Student: The target is tRNA threonylcarbamoyladenosine biosynthesis protein TsaE.

Target sequence: MLHVRTRSVDATRQVAAALEPLVRPGDVILLSGDLGAGKTAFVQGLAVALGIQERVTSPTFTLAASYEGRLRLHHLDVYRLDNLAEVLDLDLPELLEDRAVICIEWGEVVVPELPRDFLRIRIQLGHLEEIDDARVLEIEPIGPSWVSRNQQLNLAWADWVISETEDF

Starting minibinder: SERRLNEALNILMELMRFVNPDAAEEYARKLEEAVEKLKRGEDPKEVIKEIKEIAKEFLPYVPDEYKYEFAYLTFALLGAMREYAAQ

Backbone model:
Amino acid sequence: MLHVRTRSVDATRQVAAALEPLVRPGDVILLSGDLGAGKTAFVQGLAVALGIQERVTSPTFTLAASYEGRLRLHHLDVYRLDNLAEVLDLDLPELLEDRAVICIEWGEVVVPELPRDFLRIRIQLGHLEEIDDARVLEIEPIGPSWVSRNQQLNLAWADWVISETEDF
Amino acid sequence: SERRLNEALNILMELMRFVNPDAAEEYARKLEEAVEKLKRGEDPKEVIKEIKEIAKEFLPYVPDEYKYEFAYLTFALLGAMREYAAQ
Repeated sequence: MLHVRTRSVDATRQVAAALEPLVRPGDVILLSGDLGAGKTAFVQGLAVALGIQERVTSPTFTLAASYEGRLRLHHLDVYRLDNLAEVLDLDLPELLEDRAVICIEWGEVVVPELPRDFLRIRIQLGHLEEIDDARVLEIEPIGPSWVSRNQQLNLAWADWVISETEDF
Repeated sequence: SERRLNEALNILMELMRFVNPDAAEEYARKLEEAVEKLKRGEDPKEVIKEIKEIAKEFLPYVPDEYKYEFAYLTFALLGAMREYAAQ
């Protein structure tokens, strides 16, 4: 488990951009956190680093958006109950076949159908009261593929990584 | 394994019985019939598609506060079916 602290929305985008070189075809990234926590900002930073030229916006109402970069990015948001019938109809394994990465906001509901190898990121308000945009990203690599990247993740995020003892 | 599959199936059927008893018998019958097709060796892709159609048919009968649990358990059944078929 890694903890990353950002002091601005731009820093959250930079954390995501630093992840991009480590992202592989077939990767799944799960993003959780309250509304406005920075989930979409994280996806925006990753998309820019992938070379995606379109403006990435939250697909909360449409369920899904797809973009072409170094990898195909499928950006999903399964927050709305109104989309559950459409979510059930998705062929998630097929989405991964096209040299794709899937970023899912609120994606815990679909985890049982996905490979048991994914990166979980929970974004929470930071403990730095003097900085309104402060966030803590709780990073959990799940499964052998992502766990094998732990040291690379630490190096990529060295400027933002915090100690659990310092945060207590 | 078949134990994992049966467990996922039973949990999902029990949810429907709890949240909508009137729909639960027909739901359980359809699910059990589809899962038996998988156990008999029918094409896993077609049975998975059938389970998704059953889930979409019954989603409106699930109260809003249970819809995410229903979807989660449906995906858990699908995952167990894929594991069963891959053995």

Tutor: Every structure and effect on binding described here is computed, not measured.

Student: Is the binder substitution Lys56Tyr beneficial?

Tutor: No, it is predicted to be detrimental. On helix 3, Lys56 lies against target Ala85 and forms a salt bridge with Asp89. Tyrosine keeps only the Ala85 contact, suggesting that the charge pair matters. Lysine stays.

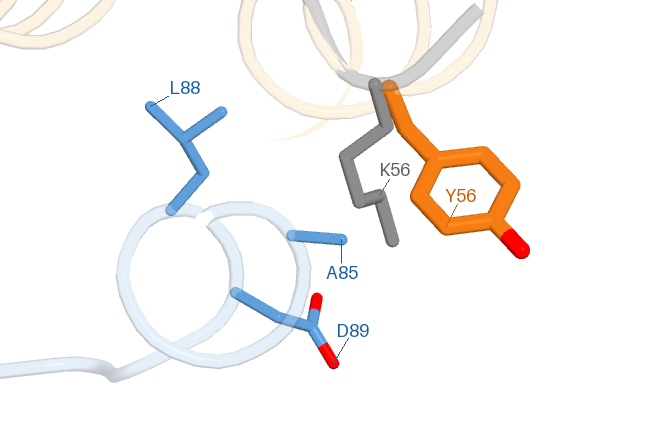
Lys56Tyr, with the old side chain gray, the new one orange, and target Ala85, Leu88 and Asp89 blue. Only one of the repeated predictions is pictured each time, with dashes for its possible hydrogen bonds; some don't hold up in repeat predictions, and the text doesn't count them.

Student: Would I regret ordering Lys52Arg with Ala71Val?

Tutor: No, predicted binding improves. On helix 3, Arg52 keeps lysine's bonds to target Glu113 and the Leu90 backbone, adding a hydrogen bond to the Leu88 backbone. On helix 4, Val71 nestles against target Leu84, Leu88 and Val109, a hydrophobic patch that alanine hardly reaches. Either could be responsible, and both carry forward.

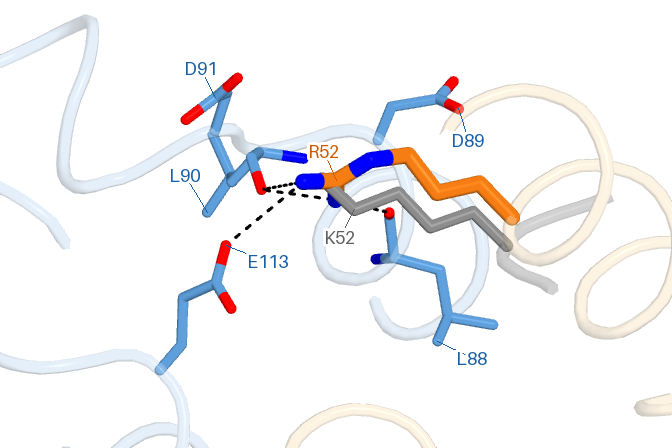
Lys52Arg beside target Leu88, Leu90 and Glu113.

Student: Should Phe75Glu be avoided?

Tutor: Yes, predicted binding drops sharply. Phe75, on helix 4, rests against target Val87, Val110, Pro112 and Glu113. Glutamate loses both valines and brings a negative charge near Glu113, probably trading hydrophobic packing for repulsion.

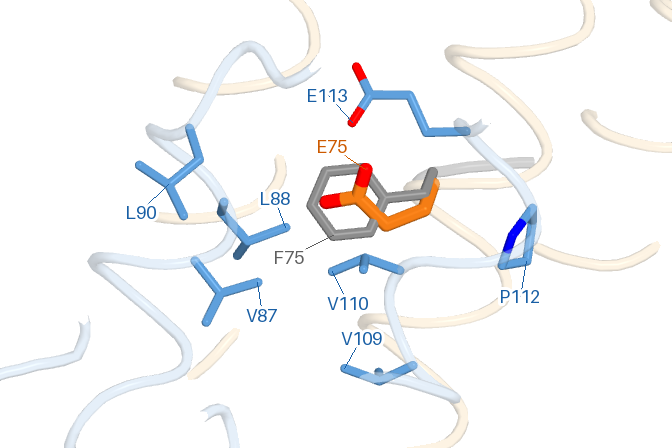
Phe75Glu among target Val87, Val110, Pro112 and Glu113.

Student: Would Lys56Met with Leu78Tyr be preferred over the best design so far?

Tutor: No, it is predicted to bind far worse. Tyr78, on helix 4, meets target Glu113, which leucine only grazes. But methionine cannot form the salt bridge to target Asp89, and binder Arg52 loses its bonds to Leu90 and Glu113. Neither substitution can take the blame alone.

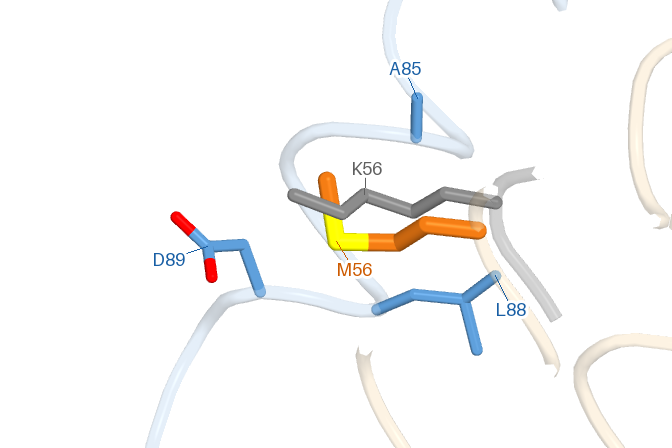
Lys56Met beside target Ala85, Leu88 and Asp89.

Student: Would you expect Tyr68His to destabilise the complex?

Tutor: No, predicted stability stays about the same. At this helix 4 position, both rings hydrogen-bond to the target's Tyr79 backbone and touch Leu81, Leu84 and Val109. Histidine seems an adequate stand-in, but tyrosine stays.

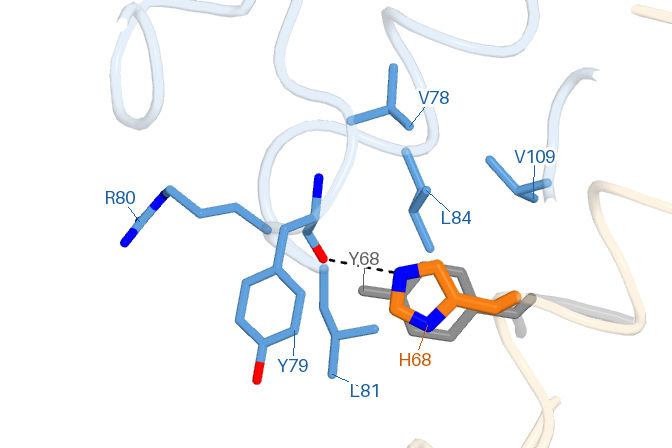
Tyr68His near target Tyr79, Leu81, Leu84 and Val109.

Student: Can Tyr68Glu with Phe75Ile be regarded as beneficial?

Tutor: No, the pair is predicted to be very detrimental. Glu68 loses the target's Tyr79 backbone bond and Val109 contact, while Ile75 no longer reaches Val87. Binder Asp64 also leaves target Leu81. Both substitutions may contribute.

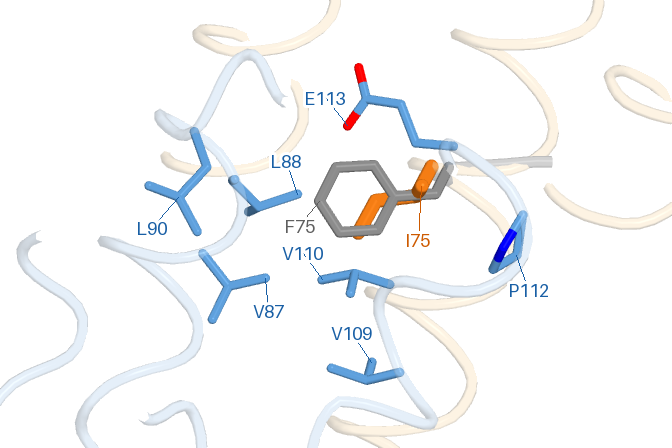
Phe75Ile among target Val87, Val110, Pro112 and Glu113.

Student: Is Tyr68His with Tyr84Phe something I'd regret ordering?

Tutor: Not really; predicted binding is essentially unchanged. Histidine again preserves tyrosine's contacts, here also leaning on target Tyr79. Binder position 84, on helix 4, makes no lasting target contact with either ring. Neither substitution is kept.

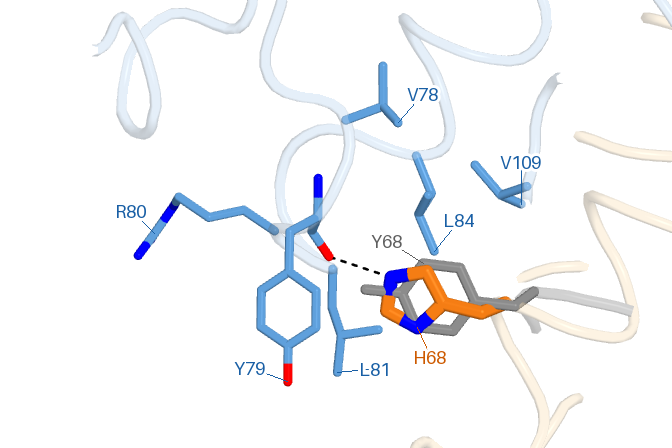
Tyr68His beside target Tyr79, Leu81, Leu84 and Val109.

Student: Should I avoid Arg52Pro?

Tutor: Not necessarily; it is predicted to be roughly neutral. Proline only brushes target Leu88, giving up arginine's backbone hydrogen bonds and its salt bridge to Glu113. It also tends to disrupt helices, so the contacts don't explain this tolerance. Arginine stays.

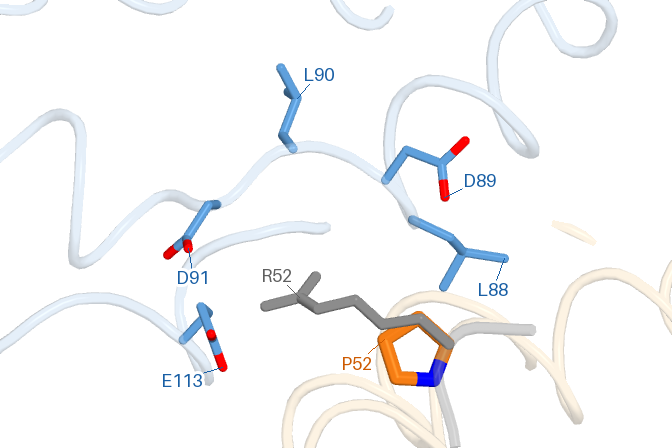
Arg52Pro near target Leu88, Leu90 and Glu113.

Student: Would Phe75Tyr be preferred over the best design so far?

Tutor: No, phenylalanine is predicted to bind far better. Tyrosine keeps the ring's contacts, adds target Leu88 and hydrogen-bonds to the Val87 backbone, so the contacts alone don't account for it. Perhaps burying a hydroxyl here costs more than that bond repays.

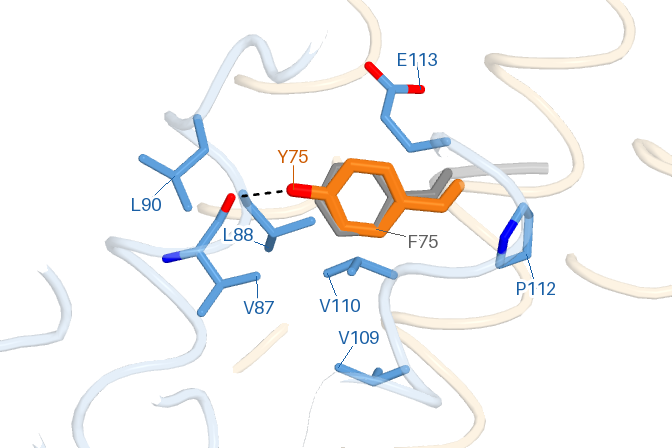
Phe75Tyr among target Val87, Leu88, Val110 and Pro112.

Student: Would you expect Tyr68Ile to destabilise the complex?

Tutor: Yes, the modelled complex is less stable. Isoleucine still touches target Leu81 and Leu84, but loses Val109 and has no side-chain donor for the Tyr79 backbone. Since histidine keeps that bond and is tolerated, its loss is a plausible cause.

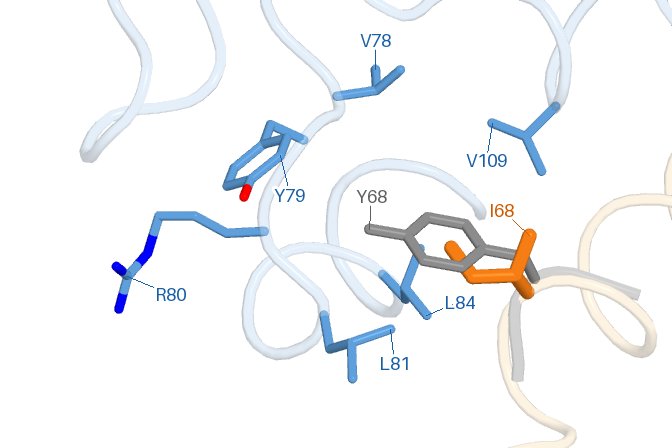
Tyr68Ile near target Tyr79, Leu81, Leu84 and Val109.

Student: Is Leu59Phe with Arg82His beneficial?

Tutor: No, it is predicted to be detrimental. On helix 3, Phe59 adds target Leu88 to leucine's contacts with Leu84 and Ala85. On helix 4, His82 trades salt bridges to target Asp91 and Glu113 for packing against Pro93 and Glu113 and a hydrogen bond to the latter. Binder Arg52 and Tyr68 each lose a bond to the target backbone too, leaving several possible causes.

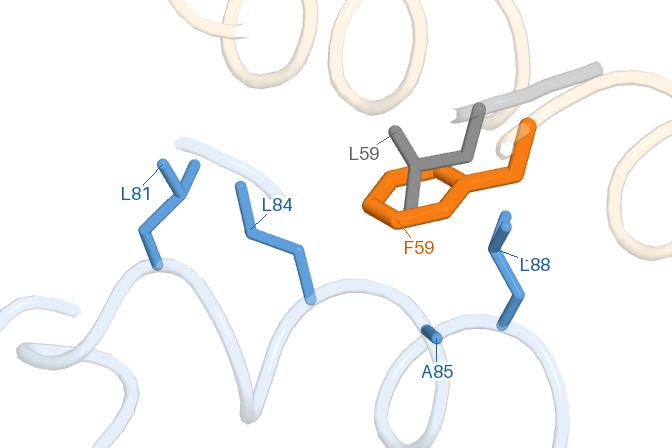
Leu59Phe beside target Leu84, Ala85 and Leu88.

Student: Would I regret ordering Lys56Asn?

Tutor: Probably; predicted binding gets worse. Asparagine hydrogen-bonds to target Asp89 and the Ala85 backbone, but the salt bridge is gone. Neutral hydrogen bonds apparently don't replace lysine's charge, which tyrosine and methionine also lack.

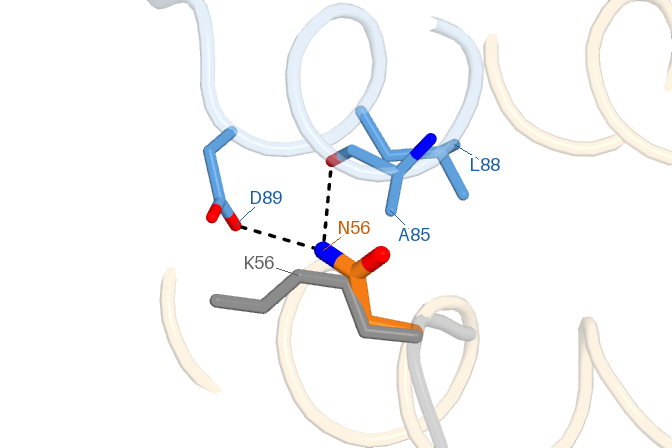
Lys56Asn beside target Ala85, Leu88 and Asp89.

Student: Should Val71Leu be avoided?

Tutor: Yes, predicted binding drops. Leucine keeps target Leu84 and Leu88 but exchanges Val109 for Val87, and binder Phe75 loses touch with target Pro112. The longer side chain may crowd the neighbouring ring.

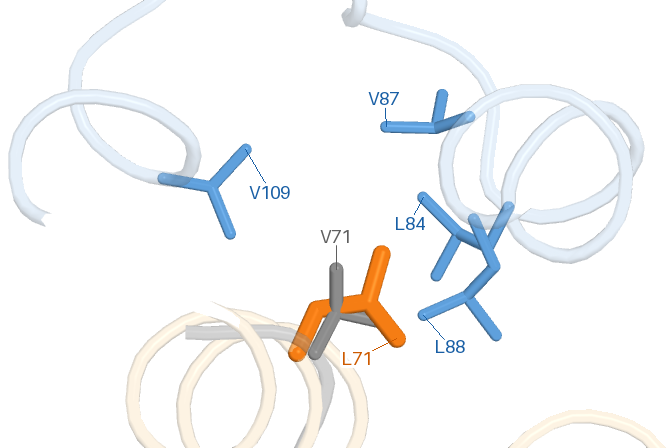
Val71Leu among target Leu84, Val87, Leu88 and Val109.

Student: Would Leu59Phe alone be preferred over the best design so far?

Tutor: No, leucine is predicted to bind better. Both touch target Leu84 and Ala85, but with phenylalanine, binder Tyr68 leaves target Leu81 and shifts its backbone hydrogen bond from Tyr79 to Val109. The Tyr79 bond disappears in both Phe59 designs, suggesting that the bulk displaces Tyr68.

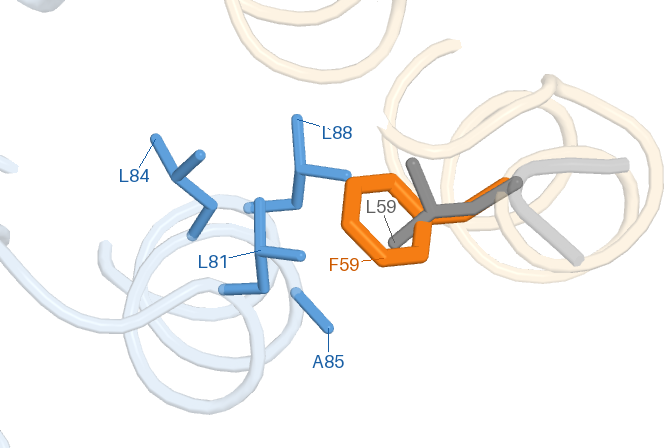
Leu59Phe near target Leu81, Leu84 and Ala85.

Student: Would you expect Tyr68Arg to destabilise the complex?

Tutor: No, it is predicted to stabilise it. Arginine keeps the hydrogen bond to the target's Tyr79 backbone and lies along Tyr79 and Leu81, giving up Leu84 and Val109. A long, flexible donor may suit this target loop better than a ring. Arg68 carries forward.

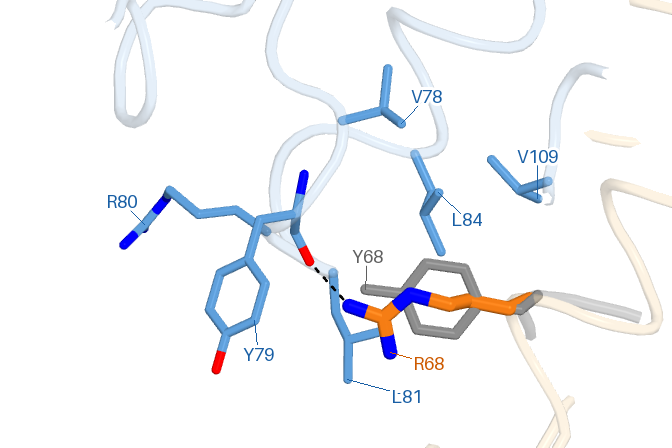
Tyr68Arg near target Val78, Tyr79 and Leu81.

Student: Can Phe75Arg be regarded as beneficial?

Tutor: No, it is predicted to be highly detrimental. Arginine gains a salt bridge to target Glu113 and hydrogen bonds to the backbones of Val87, Leu88 and Leu90, but loses the ring's packing against Val87, Leu88 and Pro112. Polar bonds again seem a poor exchange for hydrophobic fit.

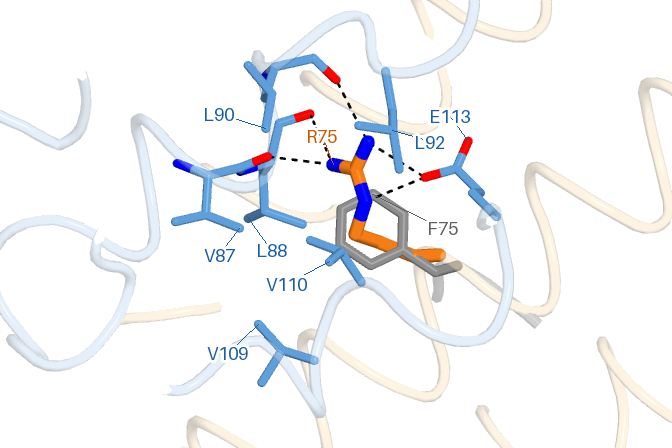
Phe75Arg among target Val87, Leu88, Leu90 and Glu113.

Student: Is Gly79Arg something I'd regret ordering?

Tutor: No, it improves predicted binding. Binder Gly79, on helix 4, has no consistent target contact, whereas arginine reaches target Pro112. No salt bridge appears, so the gain may come from packing, or from arginine's greater preference for helices. Arg79 is kept.

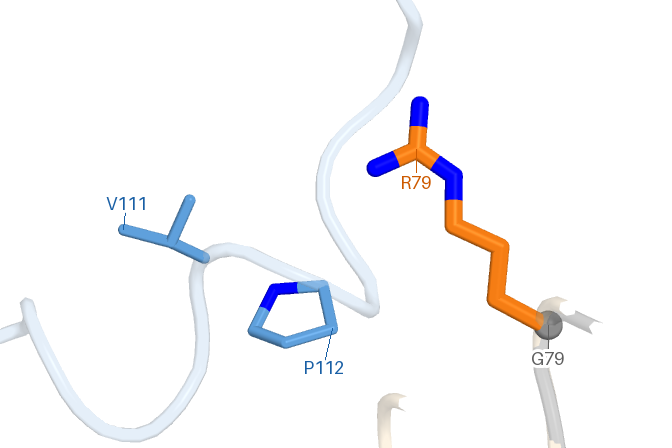
Gly79Arg beside target Val111 and Pro112.

Student: Should Arg68Val with Phe75Tyr be avoided?

Tutor: Yes, predicted binding falls steeply. Val68 touches only target Val109, losing arginine's packing and its backbone bonds, which by now reach Val78 as well as Tyr79. Tyr75 again bonds to the target's Val87 backbone. That substitution is very costly alone in an earlier design, so valine's share is unclear.

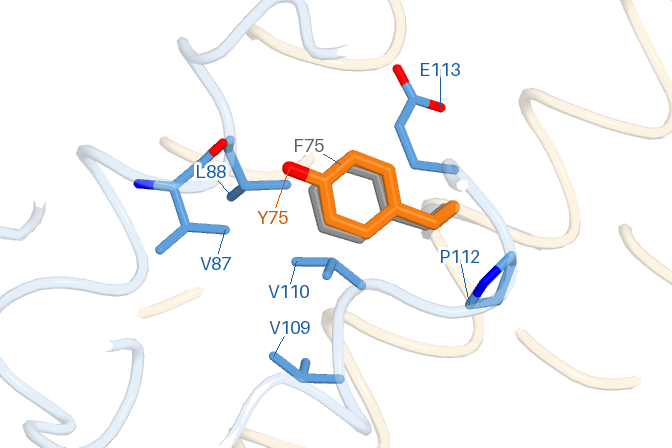
Phe75Tyr beside target Val87, Leu88, Val110 and Pro112.

Student: Which design is best overall?

Tutor: The one with Lys52Arg, Tyr68Arg, Ala71Val and Gly79Arg. It is predicted to bind far better than the start, with a confidently modelled interface.

Its sequence: SERRLNEALNILMELMRFVNPDAAEEYARKLEEAVEKLKRGEDPKEVIKEIREIAKEFLPYVPDEYKREFVYLTFALLRAMREYAAQ

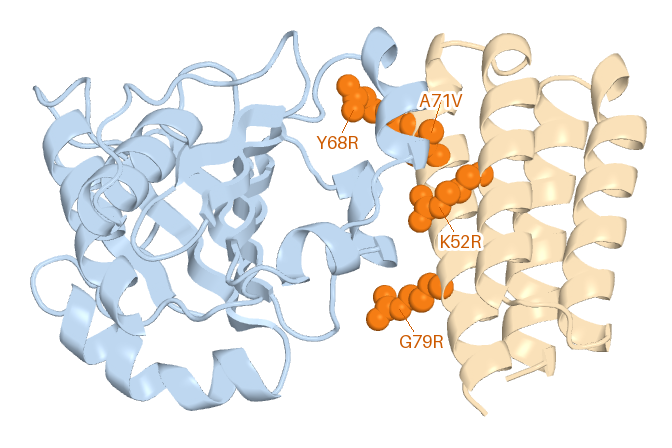
The final complex, with the target pale blue, the binder pale orange and the substituted side chains as orange spheres.

Student: What does this target want from a binder?

Tutor: The predictions favor a closely fitted hydrophobic centre: binder Phe75 against target Val87, Leu88, Val110 and Pro112, with binder Val71 and Leu59 covering the patch around target Leu84. Around it, they favor a positive charge at binder position 56 for target Asp89, a hydrogen-bond donor at 68, preferably arginine, for the target's Tyr79 backbone, and arginine at 79 against target Pro112. Binder positions 52 and 84 appear more forgiving.

They argue against charge or a hydroxyl at 75, extra bulk at 59 or 71, a neutral residue at 56 and a purely aliphatic one at 68. Added hydrogen bonds are not predicted to make up for losing the central phenylalanine or the salt bridge to Asp89.